# Side-chain changes in an antibody Fv against a WYL domain-containing protein

The target was a WYL domain-containing protein from Hymenobacteraceae.

Target sequence: MEKDLPLLDAVQEAVAHRKSVRVQYVTDIHEYLTVTAFIKDLHEEETGLVLELATGEQLRFDQLVRVGNVNSSNYDARDFTCDC

Starting Fv: VH: QVQLVESGGGVVRPGRSLRLSCAASGFTFSNYIMNWVRQAPGKGLEWVAYIMSFTDLKYYRDSVKGRFTISRDDSKNTLYLQMNSLRTEDTAVYYCAREDNGGGSGSHDDIGLDVWGLGTTVTVSS VL: DIVMTQSPLSLSVTPGEPASISCRSSQSLQNEDGYTFLDWYLQKPGHSPQLLIYLASKRASGVPDRFSGSGSGTEYTLKISRVEAEDVGVYYCMQDLEPPFTFGQGTKLEIK

Co-folded model of the target and the binder:
């Protein structure tokens, strides 16, 4: 079910340490967005795992592109702006 | 009803081991961070350890690191504390406690340790 | 480790009168987003602890409105506007900003 263990660990470490982290995600209209926020929680819903951010936003785990310095295994870095 | 029930306490000599269990019911156990908190006789509360949901991330107070192991079995709705190399200073009532970070209950607030068990007593004496 | 210091350690109150308990932390309990990770717990005689206040000022479900929390940074206060006999017990503040989570020493509240 949760195949992206490095990304999952990155989310839960951010939750445990109560620190704002940079989160990149893709929207339903295929727009790449970045927010810097404290991740309050990760929980399972019918749609899968969901993050709740301190901003009040809820993101599906499958929307995530990057958390901190950890990239999702499901996204090619060439699909968004990169310093590389 | 939401309920936590600890078991596995007892009287042991120093250097021995005990395993505590905490049976959870009435909520989706796998969504919650779970904690152990202890209270020595006539003393205040002391946090011992917690374990995150969905991963194997664990945190301990320094005085129990290397001796205690917190674990969970989400298929059994059970939290565990394996206590090795027990010392007289570990004598306490041990509580398990549920931590609600706002998302596990559908709440948007981080609520703290909102559900506690009744406790199980561990006595370590020579 | 964040040290939590409560005062007073013991308090005797006439029923119907207010009570106030202070808690001080060795460092700020606010995170980068401005949330304050300070809880208050009550342990009634012979019972498990119960949550009263979270995020410094928010009452837990079922907690009477005579209980209020306030404070920021390193200084926090729990107030009871009118003490009742059922409020007897030991009050603890706790920080859950970062592990290891730490409690204050406790404040025993008694009725005169």

All structures and binding effects described here, however plausible, were computed predictions rather than measurements.

## CDR-H2 and the strand around target L42

The first variant, VH F54L + VH Y59F (numbered sequentially along each chain), was far inferior by the score to the starting design, which served as the reference. VH F54 had rested against target L42, H43, E44 and L49, while VH Y59 had touched target A16 and hydrogen-bonded to target H17. The changes removed an aromatic ring and a hydroxyl group, respectively. The variant could not be placed reliably on the target, and this pair alone did not show which loss mattered.

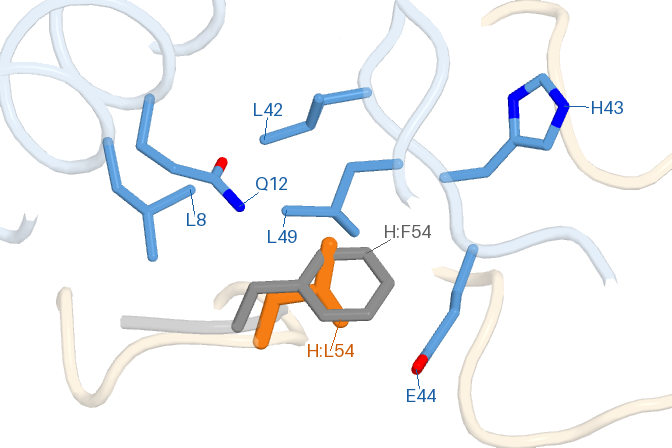
VH F54L beside target L8, Q12, L42, H43, E44 and L49, with the old side chain in gray, the new one in orange and target residues in blue. Here and below, any dashes link polar atoms that lie close in one sampled model; only those that persist from model to model count as bonds in the text.

VH F54L on its own was also far inferior to the reference and again gave no dependable binding geometry. This change was therefore enough to cause a large loss. Leucine is hydrophobic too, so the site probably required the greater reach and flat face of phenylalanine.

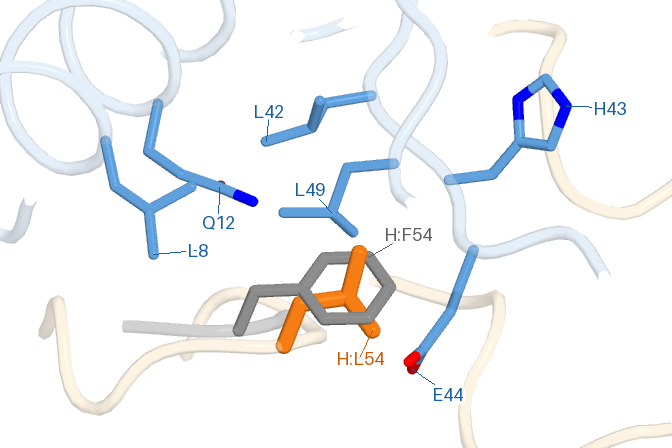
VH F54L as a single change, with target L8, Q12, L42, H43, E44 and L49.

## CDR-H3 and the surrounding loops

VH N101T, in CDR-H3, was superior by the score and became the reference. The asparagine had simply lain against target D41, whereas threonine kept that contact and added a hydrogen bond. A hydroxyl is a good donor to a carboxylate, and this gain presumably outweighed the lost contact between VL Y35 and target A54.

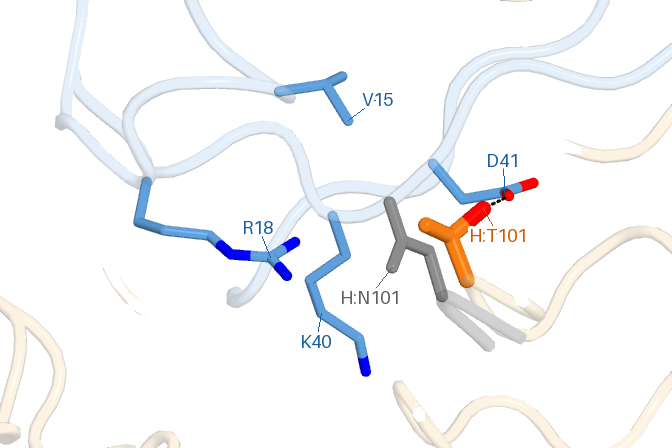
VH N101T among target V15, R18, K40 and D41.

The next variant, VH E99L + VL L29V, proved superior to that reference, and both changes were carried forward. In CDR-H3, VH E99 had formed a salt bridge with target R18, which leucine only grazed. VL position 29, in CDR-L1, made no lasting target contact with either side chain, and a hydrogen bond that the reference made between VH Y59 and target E13 disappeared. These contacts did not explain the improvement, and neither change was tested alone.

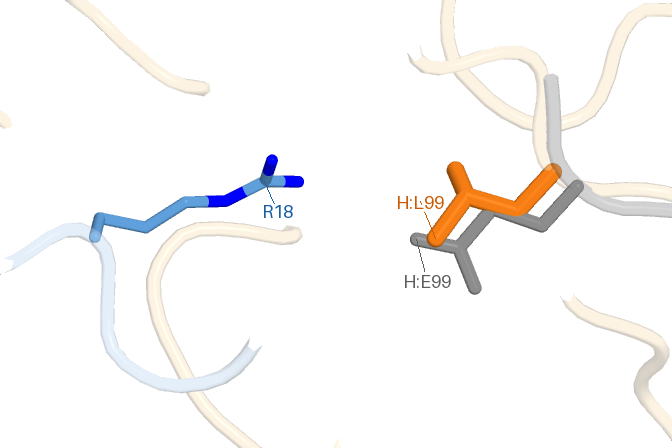
VH E99L next to target R18.

With VH N31Y + VL P99L, the design was inferior by the score. VH N31, in CDR-H1, had touched target H43 and hydrogen-bonded to the backbone of target E44; tyrosine merely leaned on the latter residue. VL position 99, in CDR-L3, brushed target A16 both before and after. Elsewhere, VL N31 lost its bond to the backbone of target R18, although VL E32 gained one to target S20 and VL D33 reached target A54. The lost backbone bonds may have been the cost, but it could not be assigned to either change.

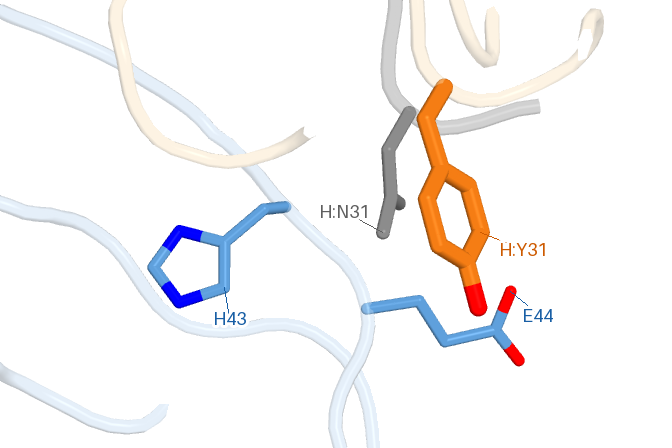
VH N31Y alongside target H43 and E44.

VH F54N + VL N31E produced a far inferior variant, for which no credible complex was obtained. A small polar amide replaced the ring lying on target L42, H43, E44 and L49, and in CDR-L1 a carboxylate replaced the amide bonded to the backbone of target R18. Loss of the ring was a likely contributor, given the result for VH F54L, though the VL change may have added to the penalty.

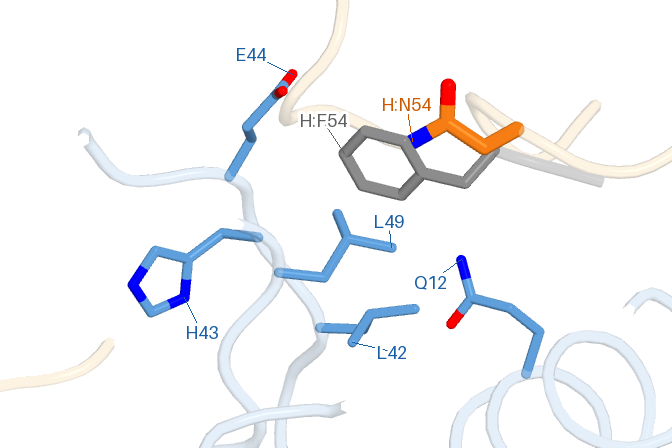
VH F54N near target Q12, L42, H43, E44 and L49, with the variant laid onto the earlier design's pose.

By the score, VH D110V was superior, and it became the new reference. This CDR-H3 aspartate had formed a salt bridge with target R18, whereas valine settled against target F38 and K40. VH Y59 also recovered its hydrogen bond to target E13, and VL D33 gained a bond to the backbone of target F38 and contact with target A54. An aromatic ring and the aliphatic stem of a lysine suit a small nonpolar partner. Covering them may have been worth more than the ion pair, particularly as VL D96 also offered target R18 a countercharge.

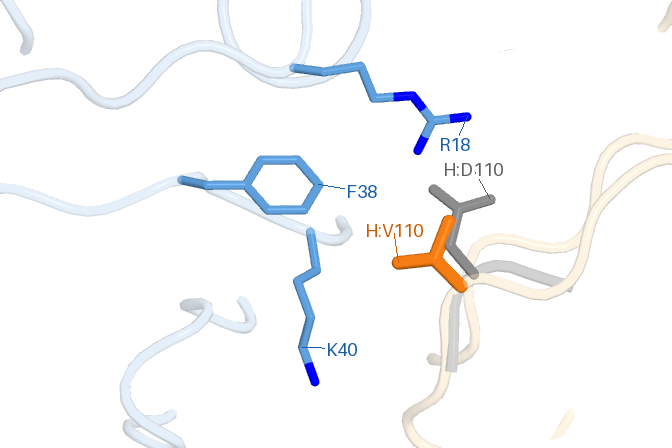
VH D110V with target R18, F38 and K40.

The combination VH G103D + VH V110D was far inferior to the reference. The backbone of VH G103 had hydrogen-bonded to target D41, but aspartate there only skimmed target E52 and Q58. The restored VH D110 found no stable partner. VH T101 also ceased to press on target D41, VH H108 lost its bond to target E52, and VL D33 no longer lay against target F38. Two added negative charges near an acidic surface, together with the loss of a flexible glycine, may have displaced CDR-H3. The reversal at VH position 110 probably accounted for part of the decline.

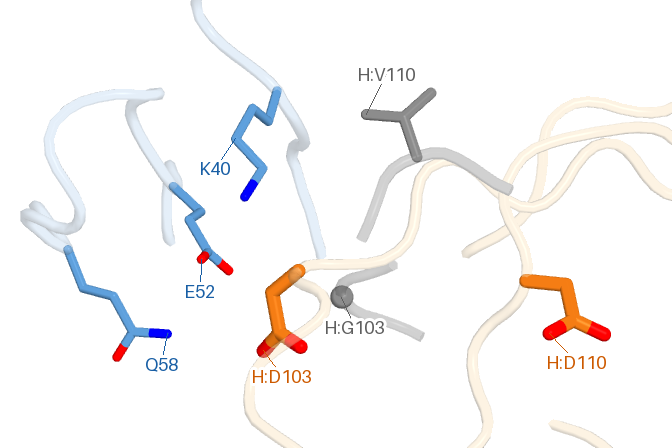
VH G103D + VH V110D near target K40, E52 and Q58, with the old binder laid onto the new pose.

## The VL loops and the surface around target F38 and E52

VL D33E, in CDR-L1, was about level with the reference and was not retained. Glutamate preserved the hydrogen bonds to target S20 and the backbone of target F38, and still lay against that phenylalanine, giving up only target A54. The site apparently had room for an extra methylene group.

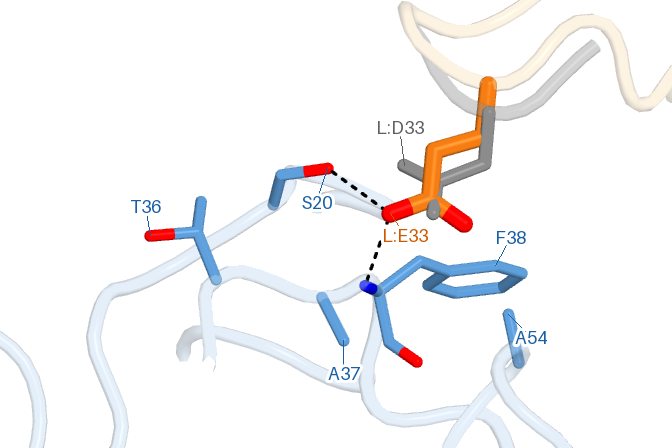
VL D33E among target S20, T36, A37, F38 and A54.

VL A60F left the score essentially unchanged, and the reference stood. Neither alanine nor phenylalanine at this CDR-L2 position made a persistent contact with the target, so the added ring presumably had nothing to engage.

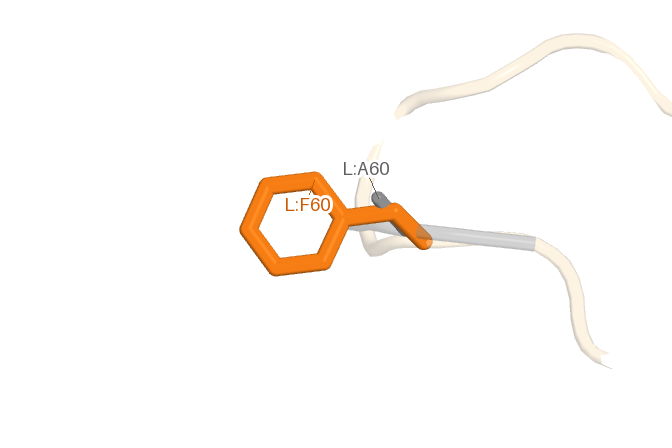
VL A60F, with no target residue close enough to be drawn.

The variant carrying VH H108D was comparable to the reference and was not carried forward. In CDR-H3, histidine had both touched and hydrogen-bonded to target E52, whereas aspartate placed a like charge near it. The bond from the binder's backbone to target K40 survived. A penalty might have been expected from the charges, and its absence suggested that this side chain contributed little.

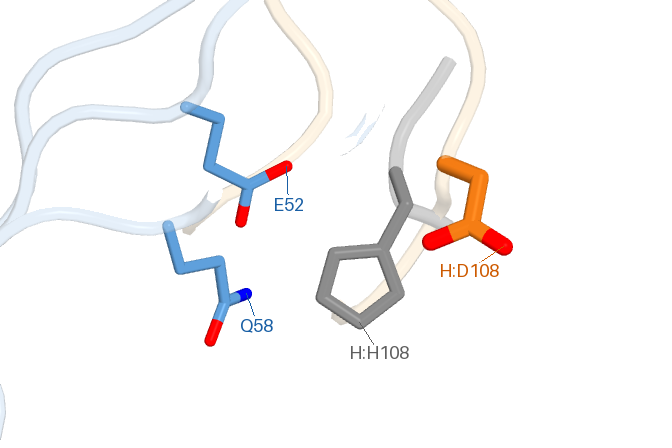
VH H108D beside target E52 and Q58.

## The target helix and the loop around target R18

VH L57F, in CDR-H2, was inferior by the score. Phenylalanine kept the leucine's contacts with target Q12 and E13 and extended to target A16, while VH T55 gained a hydrogen bond to target Q12. However, VH Y59 lost both its bond to target E13 and its contact with target A16. The larger ring seemed to have taken up space on the helix at its neighbour's expense.

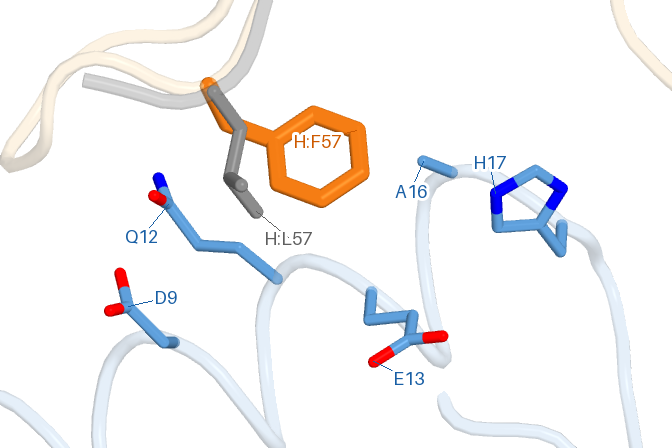
VH L57F with target D9, Q12, E13, A16 and H17.

Combining VH L99V + VL L97Y gave a design inferior to the reference. The shorter valine lost the marginal contact of VH L99 with target R18, while in CDR-L3 tyrosine lay against that arginine as VL L97 had. Such small differences in contact did not account for the result, and the two changes were not separated.

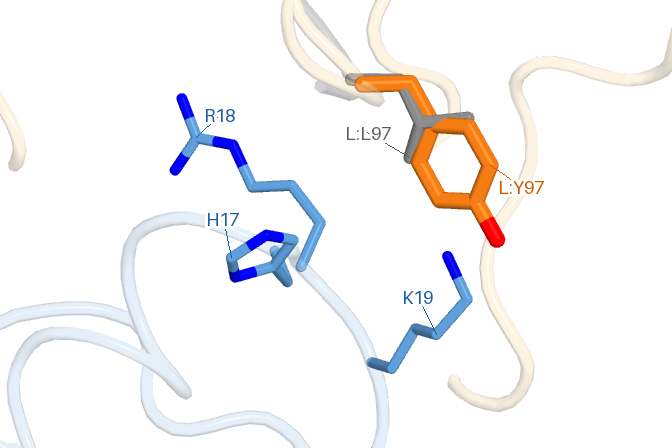
VL L97Y near target H17, R18 and K19.

VH G104H + VL E32T also ranked as inferior. In CDR-H3, VH G104 had scarcely reached target D41 and H43; histidine made fuller contact with the latter, but the adjacent VH G103 lost its backbone bond to target D41. VL E32, in CDR-L1, had rested on target S20 and bonded to both its backbone and side chain, whereas threonine kept only the side-chain bond. Either a perturbed CDR-H3 or the shorter reach of threonine could have been responsible.

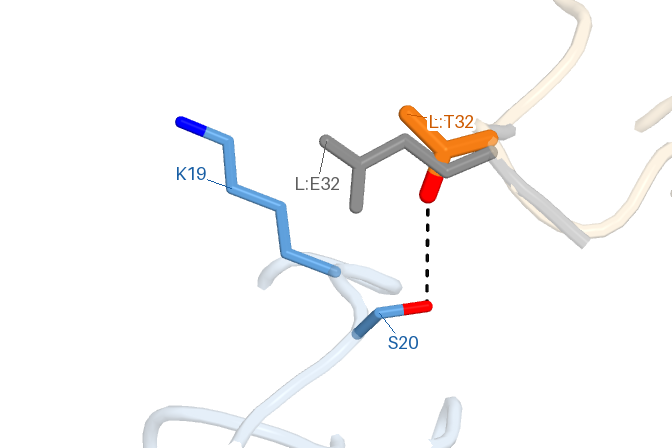
VL E32T next to target K19 and S20.

The single change VL F37Q was far inferior by the score. This CDR-L1 phenylalanine had lain against target R18 and F38, and with glutamine the Fv had no well-defined position on the target. An aromatic face can pair with both a guanidinium group and another ring, a role that a flexible polar amide probably could not fill.

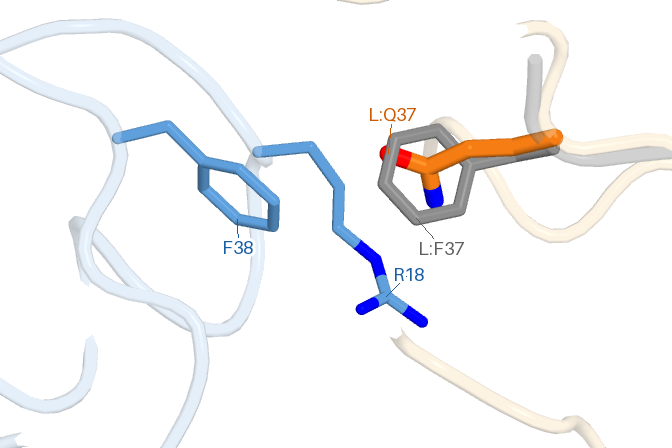
VL F37Q with target R18 and F38, the variant laid onto the earlier design's pose.

## The interface as a whole

The best design carried VH E99L + VH N101T + VH D110V + VL L29V. It was far superior by the score to the starting design, and its interface was predicted with moderate confidence.

Final Fv: VH: QVQLVESGGGVVRPGRSLRLSCAASGFTFSNYIMNWVRQAPGKGLEWVAYIMSFTDLKYYRDSVKGRFTISRDDSKNTLYLQMNSLRTEDTAVYYCARLDTGGGSGSHDVIGLDVWGLGTTVTVSS VL: DIVMTQSPLSLSVTPGEPASISCRSSQSVQNEDGYTFLDWYLQKPGHSPQLLIYLASKRASGVPDRFSGSGSGTEYTLKISRVEAEDVGVYYCMQDLEPPFTFGQGTKLEIK

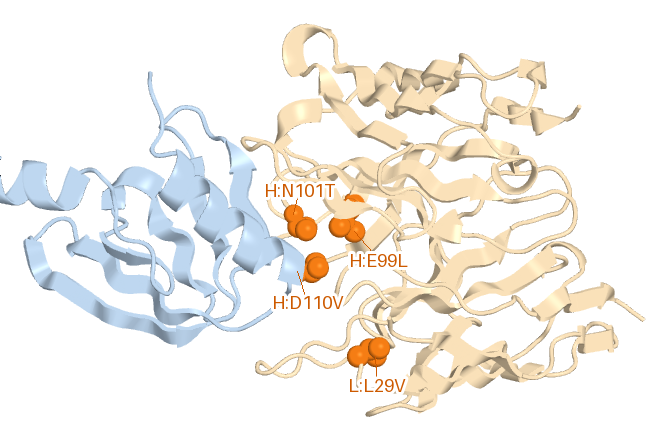
The whole final complex, with the target in pale blue, the binder in pale orange and the side chains that differ from the start as orange spheres.

The predictions favored two aromatic anchors: VH F54 against the strand surface around target L42 and L49, and VL F37 against target R18 and F38. In CDR-H3 they preferred a small hydrogen-bond donor at VH position 101, facing target D41, and a compact hydrophobic residue at VH position 110, against target F38 and K40. VH L99 and VL V29 were supported only as a pair. The best design also retained the salt bridge from VL D96 to target R18, and polar residues at VL positions 31 to 33 that bonded to target R18, S20 and F38.

Glutamate at VL position 33, phenylalanine at VL position 60 and aspartate at VH position 108 were tolerated without benefit. The predictions disfavored exchanging either anchor for the non-aromatic residues tried, and crowding the target helix with a ring at VH position 57. Less certainly, because the evidence came from paired changes, they favored keeping VH G103 and VH G104 and avoiding several added acidic residues in CDR-H3.